# Reshaping a nanobody's interface with a YbaB/EbfC protein

The nanobody covered a largely helical surface of a YbaB/EbfC family nucleoid-associated protein from an unclassified Microbacterium. Nonpolar target residues such as L26, M101, L105, L111 and F123 lay among polar and acidic ones, including D29, S30, T34 and E114, beside a loop bearing P57 and S58. All structures and effects on binding described here came from computation, and none was measured.

Target sequence: MDDATSRAITAMHERIDAQIAQAQRLAEDSARLTAQVESTVVEVSSSDRTVTVRARPSGAVDEVALGPSAAERDPRVLGALITETVARAQRAAAERAVSEMAAILGADSPLVAETRAELERAFPGPRGGEGIRYS

Starting nanobody: EVQLVESGGGLVQPGGSLRLSCTTSTSSALLVNAGWYRQAPGKQRELVASIFGGTNTNYADSMKGRFTISRDNARNTVFLEMNNLTTEDTAVYYCNARIWRVLFGLKNYWGQGTQVTVSS

Modelled complex:
């Protein structure tokens, strides 16, 4: 067997081994992404801390907690504050999930870029400079 | 409510080729994972091919060299090109996708399946 044939066989084996290793890493990364997204909960408070919301990337709201000052608010004002805080919490949870996707797939991934664009269309920006807290 | 619709199945002779399509009712640009599985009568559903992150493919050992998974985001479609088919490839082929949806999170969807029959 000549040297050129031996080198070609060796190069093919190395490509096959690299493909197998890549497939294993991709399966692990897919499982990690799923687990991280499903365990993500983000907590956001209104600037005066009257309202605190816990939300998931799915849009699920796990909790709305009201501080002591809520009882002294006009109900219409409190309702608006809850609505705003829920939207900010949902956005923050989705942003966290997109960041985890980027950490796994890379910031330059076209999938990450397209997912970010979808997020920005769904949530065009927070209202004012409210105090958002991430855990 | 995302739907996956398979098409392109049918009857083919051994050595022949088929191209399966899986069309999503939403943008396929949001697919985190997509894949094809198959189930022959009396057997468990098995992975045929998958694509992660839009570019990274994985194939079951018995399909290597014969099948190709690809994606066309302009048509919201995932393809499975099947070549050199044998009677052992006879099965119902199912599309599967994991899709990120803003305000719905990461969801897993299955199509209804398309029959592939390889016989002379």
């Amino acid at each position: 067997m000549d040297d050129a044939t031996s080198r070609a066989i060796t190069a093919m084996h190395e490509r096959i081994d690299a493909q197998i290793a890549q497939a294993q890493r991709l399966a692990e990364d897919s499982a990690r992404l799923t687990a991280q997204v499903e365990s993500t909960v983000v907590e956001v408070s209104s600037s005066d801390r009257t309202v605190t919301v816990r939300a998931r990337p799915s849009g699920a709201v796990d909790e709305v907690a009201l501080g002591p000052s809520a009882a002294e608010r006009d109900p219409r004002v409190l309702g608006a504050l809850i609505t705003e805080t829920v939207a900010r919490a949902q956005r923050a949870a989705a942003e966290r999930a997109v960041s985890e996707m980027a950490a796994i797939l890379g910031a330059d991934s076209p999938l990450v870029a397209e997912t970010r664009a979808e997020l920005e269309r769904a949530f065009p920006g927070p209202r004012g400079g409210e105090g958002i807290r991430y855990s | 409510e995302v739907q996956l619709v398979e098409s392109g199945g049918g009857l083919v002779q051994p050595g022949g080729s088929l191209r399966l399509s899986c069309t999503t009712s939403t943008s396929s640009a949001l697919l985190v994972n997509a894949g094809w599985y198959r189930q022959a009568p009396g057997k468990q559903r098995e992975l045929v091919a998958s694509i992660f992150g839009g570019t990274n493919t994985n194939y079951a050992d018995s399909m290597k060299g014969r099948f190709t998974i690809s994606r066309d985001n302009a048509r919201n479609t995932v393809f499975l090109e099947m070549n050199n088919l044998t009677t052992e490839d006879t099965a119902v082929y199912y599309c599967n996708a994991r899709i990120w949806r803003v305000l719905f999170g990461l969801k897993n969807y299955w199509g209804q399946g398309t029959q592939v029959t390889v016989s002379s």

Numbering is sequential along each chain, with no antibody scheme applied. Substitutions are always in the binder, and each round was built on and compared with the current lead, initially the starting nanobody.

## Round 1

R98→I + V102→S altered CDR3, where R98 had hydrogen-bonded to target S30 and T34, and V102 had rested against target E118, L119, A122 and F123. Predicted affinity decreased, and no reliable binding pose emerged. Losing hydrogen bonds, putting a hydroxyl against a mostly nonpolar patch, or both could have been responsible.

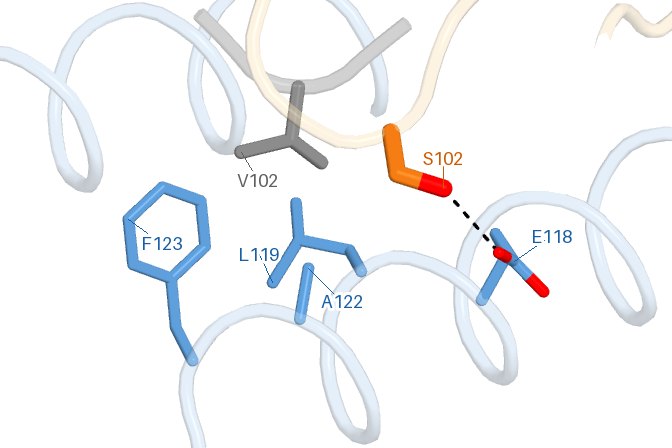
V102→S beside target E118, L119, A122 and F123, with the old side chain gray, the new one orange and target residues blue. These views use one predicted model apiece and draw its polar contacts as dashes; the text follows the consensus of the predictions, so the two can differ.

## Round 2

L30→E + N56→A + V102→I + L106→W spanned all three CDRs. The old residues had touched target E114, L26, the patch around F123, and T34, respectively. The variant lost predicted affinity and could not be placed with confidence. Glutamate may have been repelled by target E114, or the larger CDR3 side chains may have crowded the interface.

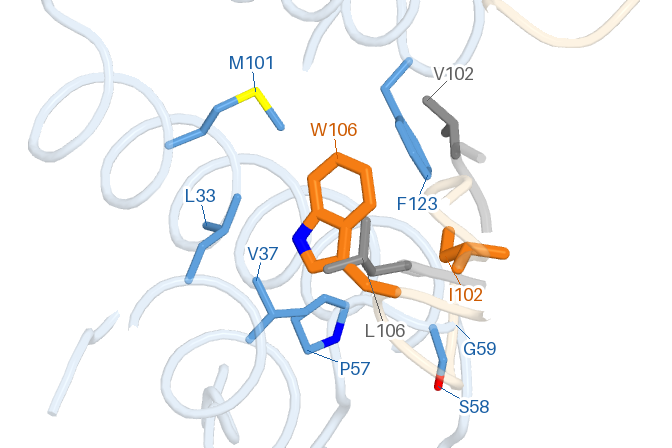
V102→I and L106→W laid onto the earlier pose, near target L33, V37, P57 and F123.

## Round 3

In L30→G + F52→V + V102→W + L103→E, binder L30 had contacted target E114, and F52 in CDR2 had covered target L26, D29, S30, I104 and L105. Binder V102 and L103 had shared target F123. Predicted affinity decreased, leaving the pose uncertain. Trimming some side chains while adding bulk and charge at the CDR3 tip plausibly spoiled the nonpolar fit.

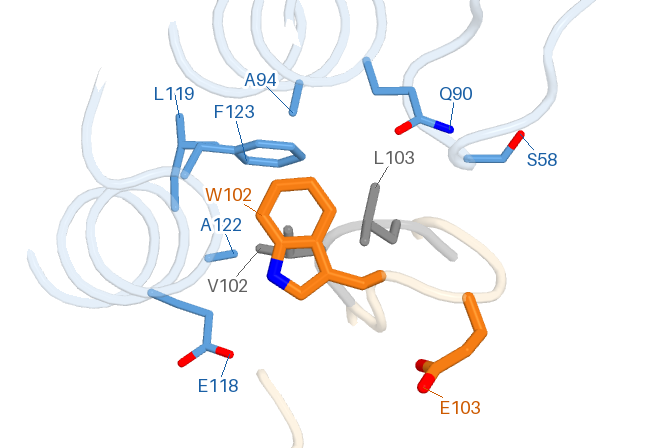
V102→W and L103→E superimposed on the earlier pose, with target Q90, E118, L119 and F123.

## Round 4

G53→P + V102→D replaced a CDR2 glycine that grazed target L105 and the valine beside target E118 and L119. A decrease in predicted affinity followed, with no dependable pose. Proline may have strained the loop, while aspartate would have brought negative charge close to target E118.

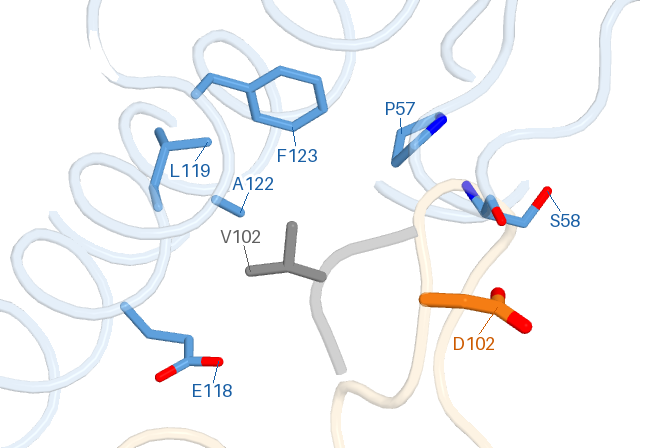
V102→D overlaid on the earlier pose, near target E118, L119, A122 and F123.

## Round 5

F52→I + F104→P exchanged two binder phenylalanines. F52 had bridged target L26 and I104, and F104 had shared a backbone hydrogen bond with target S58. Predicted affinity decreased, and the binder found no convincing placement. Isoleucine offers less surface than a ring, and proline cannot donate a backbone hydrogen bond; either may have mattered.

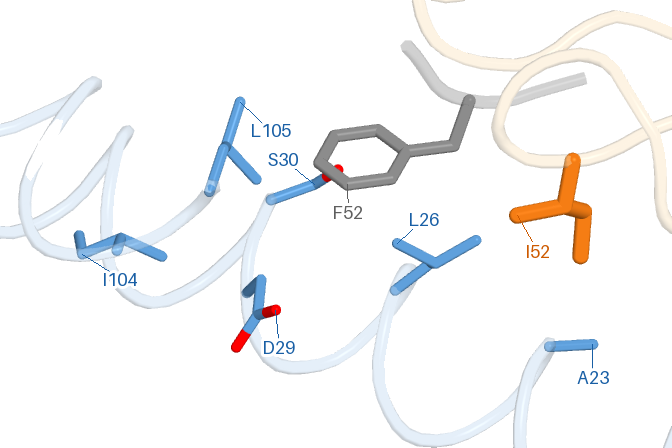
F52→I among target L26, D29, S30, I104 and L105.

## Round 6

L31→I + N33→L changed CDR1, where L31 had brushed target L111 and N33 had hydrogen-bonded to target S30. Predicted affinity increased sharply, making this the current lead.

The new residues made only faint contacts, I31 with target L105 and binder L33 with target S30, but the pose shifted. Binder L30 gained target M101 and L105, and S28 reached target E118, while binder A29, V32 and F52 each gave up some contact. The benefit probably came from this reseating and could not be assigned to either substitution alone.

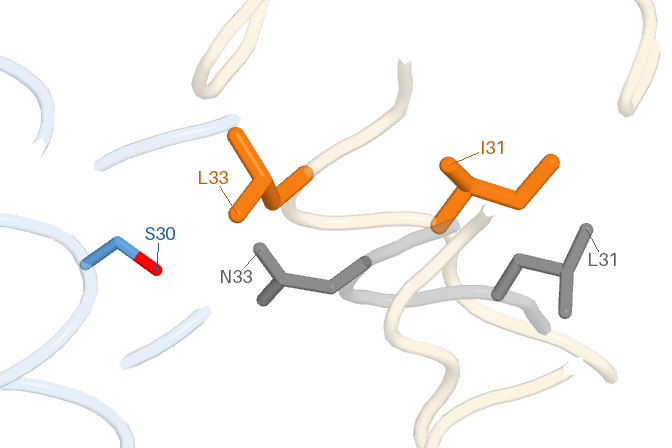
N33→L and L31→I, shown with target S30.

## Round 7

G53→N added a side chain where the binder had lightly touched target I104 and L105. This alone caused a large decrease in predicted affinity, and no trustworthy pose remained. The position may lack room for a side chain or need glycine's backbone freedom, consistent with the proline variant of round 4.

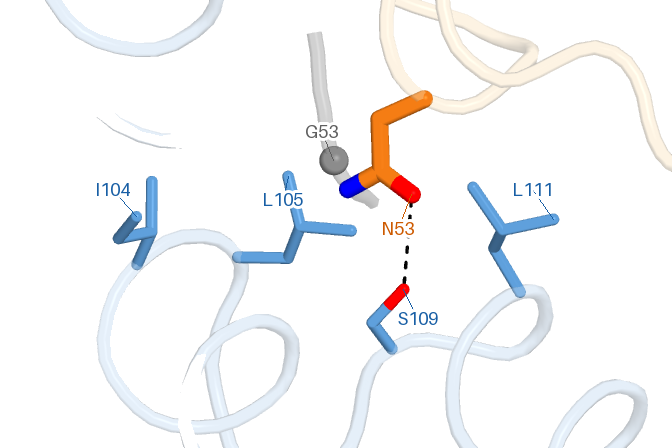
G53→N near target I104, L105, S109 and L111.

## Round 8

F52→I + L103→G shrank two binder residues. F52 had lain across target L26, D29, S30, L33 and I104, and L103 against target F123. Predicted affinity decreased. I52 retained only target D29, and G103 just skimmed target P57 and S58. Binder L33 settled against target S30, which apparently did not make up for the lost nonpolar packing.

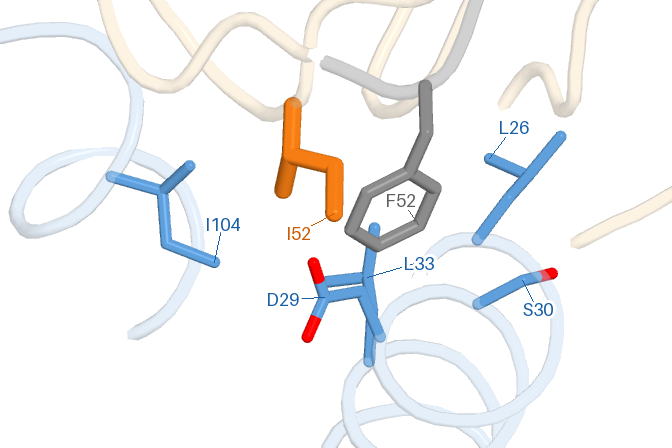
F52→I with target L26, D29, S30, L33 and I104.

## Round 9

G105→A added a methyl group in CDR3, at a residue in slight contact with target S58. Predicted affinity decreased steeply, and the pose became unreliable. So faint a contact does not explain the result; the loop may depend on a backbone shape that favors glycine.

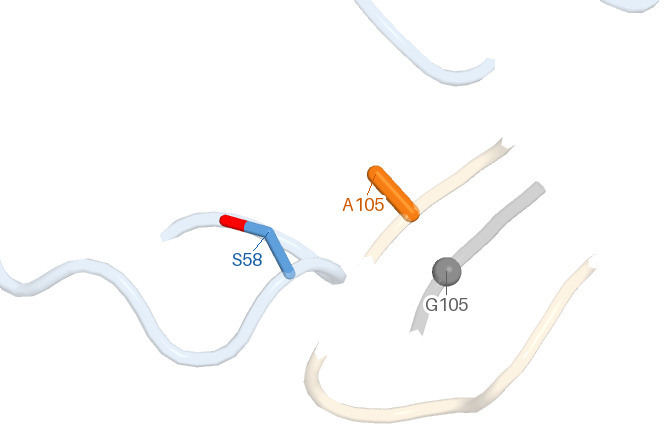
G105→A next to target S58.

## Round 10

S50→R lengthened a CDR2 residue that had scarcely reached target L26. The result was a large increase in predicted affinity, and the variant became the current lead. R50 packed against target L26, which binder N58 no longer did. Arginine's long aliphatic stem probably covered the leucine well, though this exchange hardly accounts for the size of the gain.

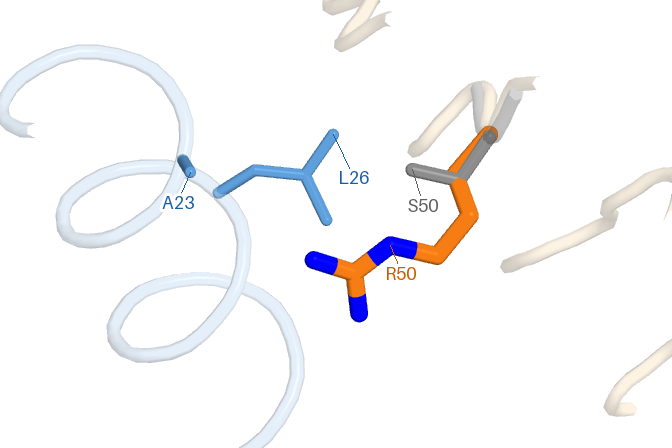
S50→R beside target A23 and L26.

## Round 11

S27→P + L30→I + F52→W + V102→P touched every CDR. Binder S27 had hydrogen-bonded to target E114, and L30 had nestled among target M101, L105, L111, V112 and T115. F52 had covered the patch around target L26, and V102 had met target E118, L119 and F123. Predicted affinity decreased markedly, without a credible pose. The prolines may have distorted their loops, or tryptophan may have been too large.

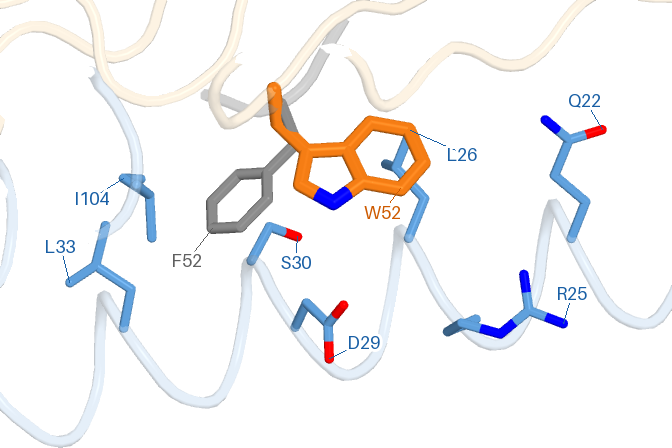
F52→W laid onto the earlier pose, near target R25, L26, D29 and I104.

## Round 12

L33→R + F52→L + G54→D + W100→F came next. Binder L33 and F52 had both contacted target S30, and G54 had formed a backbone hydrogen bond with target I104. W100 in CDR3 had lain on target A94, A97, V98, M101 and T115. There was a large decrease in predicted affinity.

The binder adopted a different pose, with D54 on target L26 and F100 on target T34, V37 and E38. Neither R33 nor L52 held a steady contact, suggesting that the original anchoring had been lost.

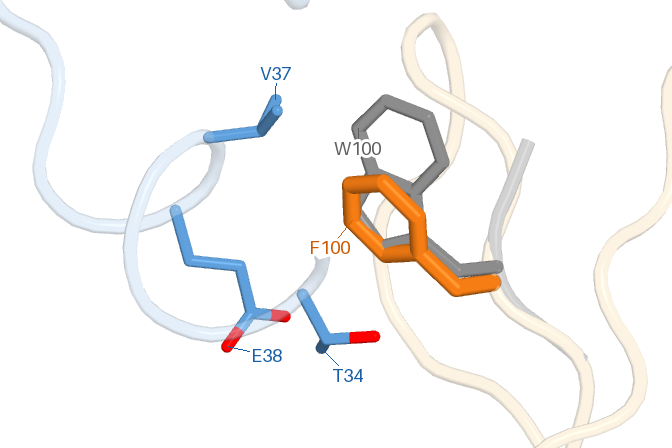
W100→F with target T34, V37 and E38, the old binder laid onto the new pose.

## Round 13

L30→I moved the branch point of the CDR1 side chain lying among target M101, L105, L111, V112 and T115. Predicted affinity was essentially unchanged, and the current lead was kept. I30 contacted target L111, E114 and E118. Binder F52, V102 and L103 gained packing, while V32 lost some and G54 lost its hydrogen bond, so the changes seem to have balanced.

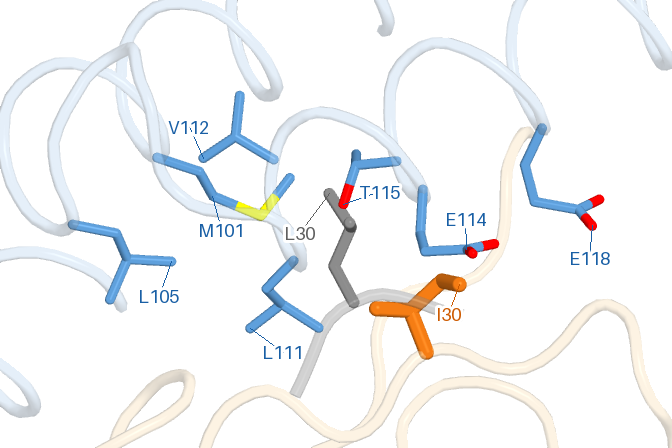
L30→I amid target M101, L105, L111, E114 and E118.

## Round 14

I31→Y + W100→M replaced a residue at the edge of target L105 and the tryptophan covering target A97, M101 and their neighbors. Predicted affinity decreased greatly, and no pose was well supported. Flexible methionine may have been a poor stand-in for a flat ring, or tyrosine may have disturbed CDR1.

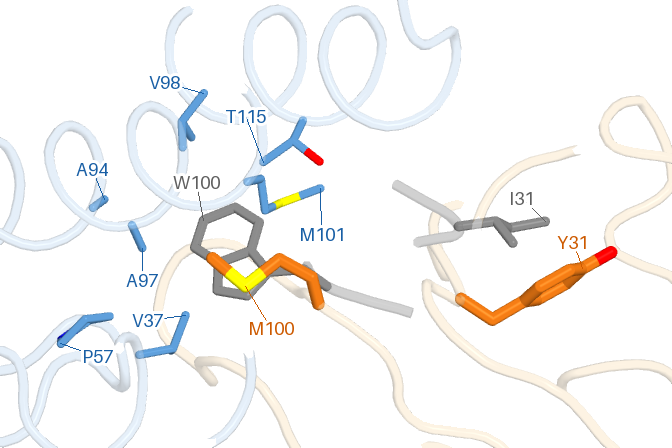
W100→M and I31→Y, with target A94, A97, M101 and T115.

## Round 15

L33→R was tried alone, replacing the binder leucine that rested on target S30. A steep decrease in predicted affinity came with an unresolved pose. A long, charged side chain probably fits poorly here, and it may also have contributed to the outcome of round 12.

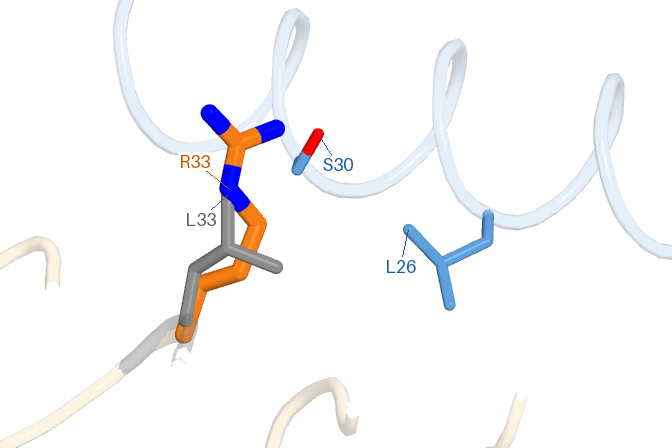
L33→R superimposed on the earlier pose, beside target L26 and S30.

## Round 16

In I31→L + L33→V + G54→D + R98→L, binder I31 had grazed target L105 and binder L33 had touched target S30. G54 and R98 had hydrogen-bonded to target I104 and T34, respectively. Predicted affinity held about level, so the current lead stayed.

D54 hydrogen-bonded to target S109 and the backbone of L111, and packed against target P110 and L111. The other new residues made only glancing contacts. Gains at the CDR2 tip may have offset losses at binder R98 and at L30, which left target M101, L105 and L111.

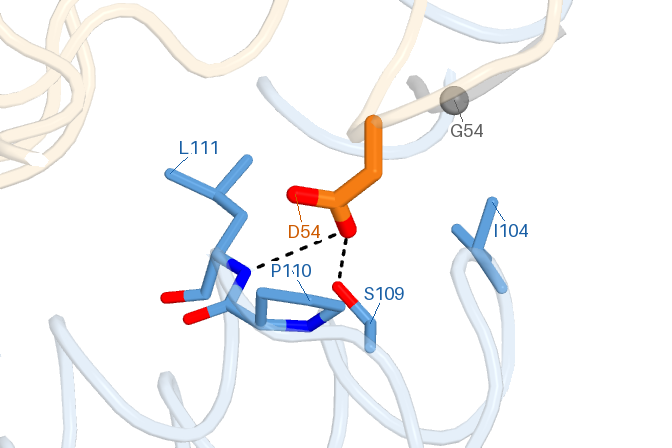
G54→D with target I104, S109, P110 and L111.

## Round 17

L30→I + G54→V + N56→R + W100→F involved binder L30 and W100, which had both contacted target M101 and T115. G54 had bonded to the backbone of target I104, and N56 had touched target L26. Predicted affinity increased, and this became the current lead.

In a shifted pose, V54 packed on target P110 and L111, and R56 formed a salt bridge with target D29. F100 kept target A97, M101 and T115, while I30 and framework R71 met target L111. The added nonpolar contact and charge pairing were plausible contributors, though neither was isolated; L30→I alone had been neutral.

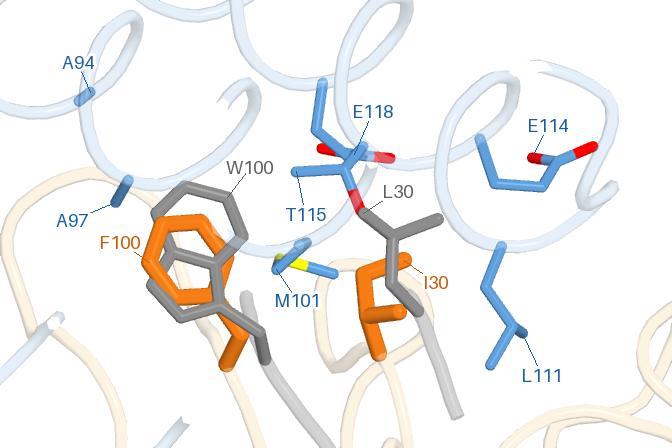
W100→F and L30→I near target A97, M101, L111, E114 and T115.

## Round 18

S28→N + R98→L + F100→D + L106→T fell mostly in CDR3. Binder S28 had brushed target E118, and R98 had hydrogen-bonded to target T34 and the backbone of S30. F100 had covered target A97, M101 and T115, and L106 target L33, T34 and V37. Predicted affinity decreased heavily, with no reliable pose. Since R98→L had been tolerated in round 16, charge or polarity on these largely nonpolar patches seemed the likelier cause.

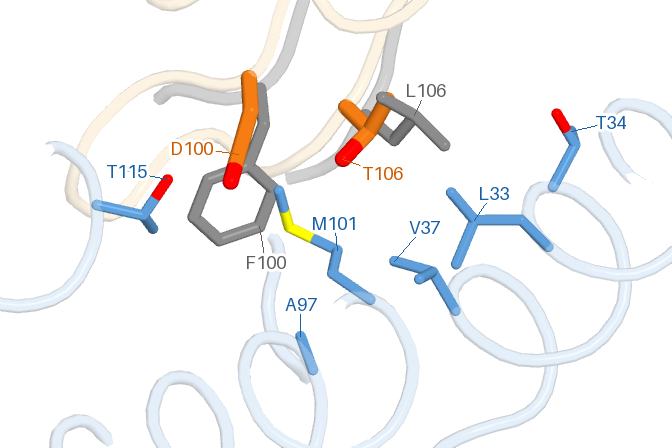
L106→T and F100→D overlaid on the earlier pose, with target L33, V37, A97 and M101.

## The final design

The round 17 variant was the best overall, with far higher predicted affinity than the start and a confidently modelled interface. It carried L30→I + L31→I + N33→L + S50→R + G54→V + N56→R + W100→F.

Final nanobody: EVQLVESGGGLVQPGGSLRLSCTTSTSSAIIVLAGWYRQAPGKQRELVARIFGVTRTNYADSMKGRFTISRDNARNTVFLEMNNLTTEDTAVYYCNARIFRVLFGLKNYWGQGTQVTVSS

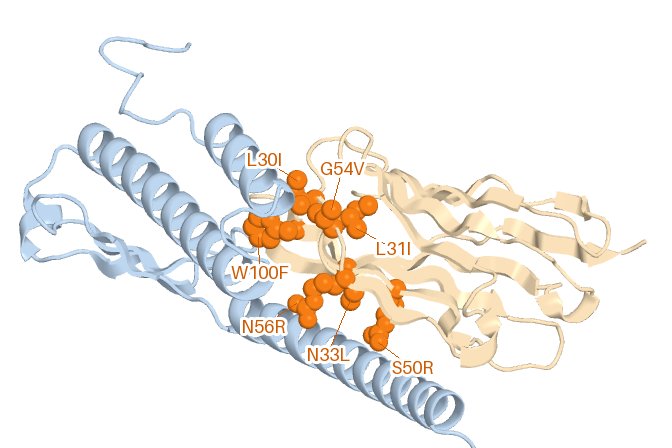
The final complex, with the target pale blue, the binder pale orange and side chains that differ from the start as orange spheres.

## What this target wants

The predictions favor broad nonpolar coverage. Binder F52 spanned target L26, L33, I104 and L105, and an aromatic residue at binder position 100 covered target A97 and M101. Aliphatic residues suited binder positions 102 and 103 near target F123, 106 near target V37, and 30 near target L111. Binder position 54 reached target P110 and L111 with either valine or a hydrogen-bonding aspartate.

Arginine was favored at binder position 50, over target L26, and at 56 it paired with target D29 as part of an improved combination. Binder R98 supplied hydrogen bonds to target S30 and T34 but appeared replaceable in one setting.

The clearest warnings came from single substitutions: the predictions favor keeping binder G53 and G105 and avoiding arginine at binder position 33, where leucine or valine fitted. More tentatively, because they were tried only in combinations, they argue against replacing binder F52 or V102, adding prolines to the loops, and placing acidic side chains at binder positions 100, 102 or 103.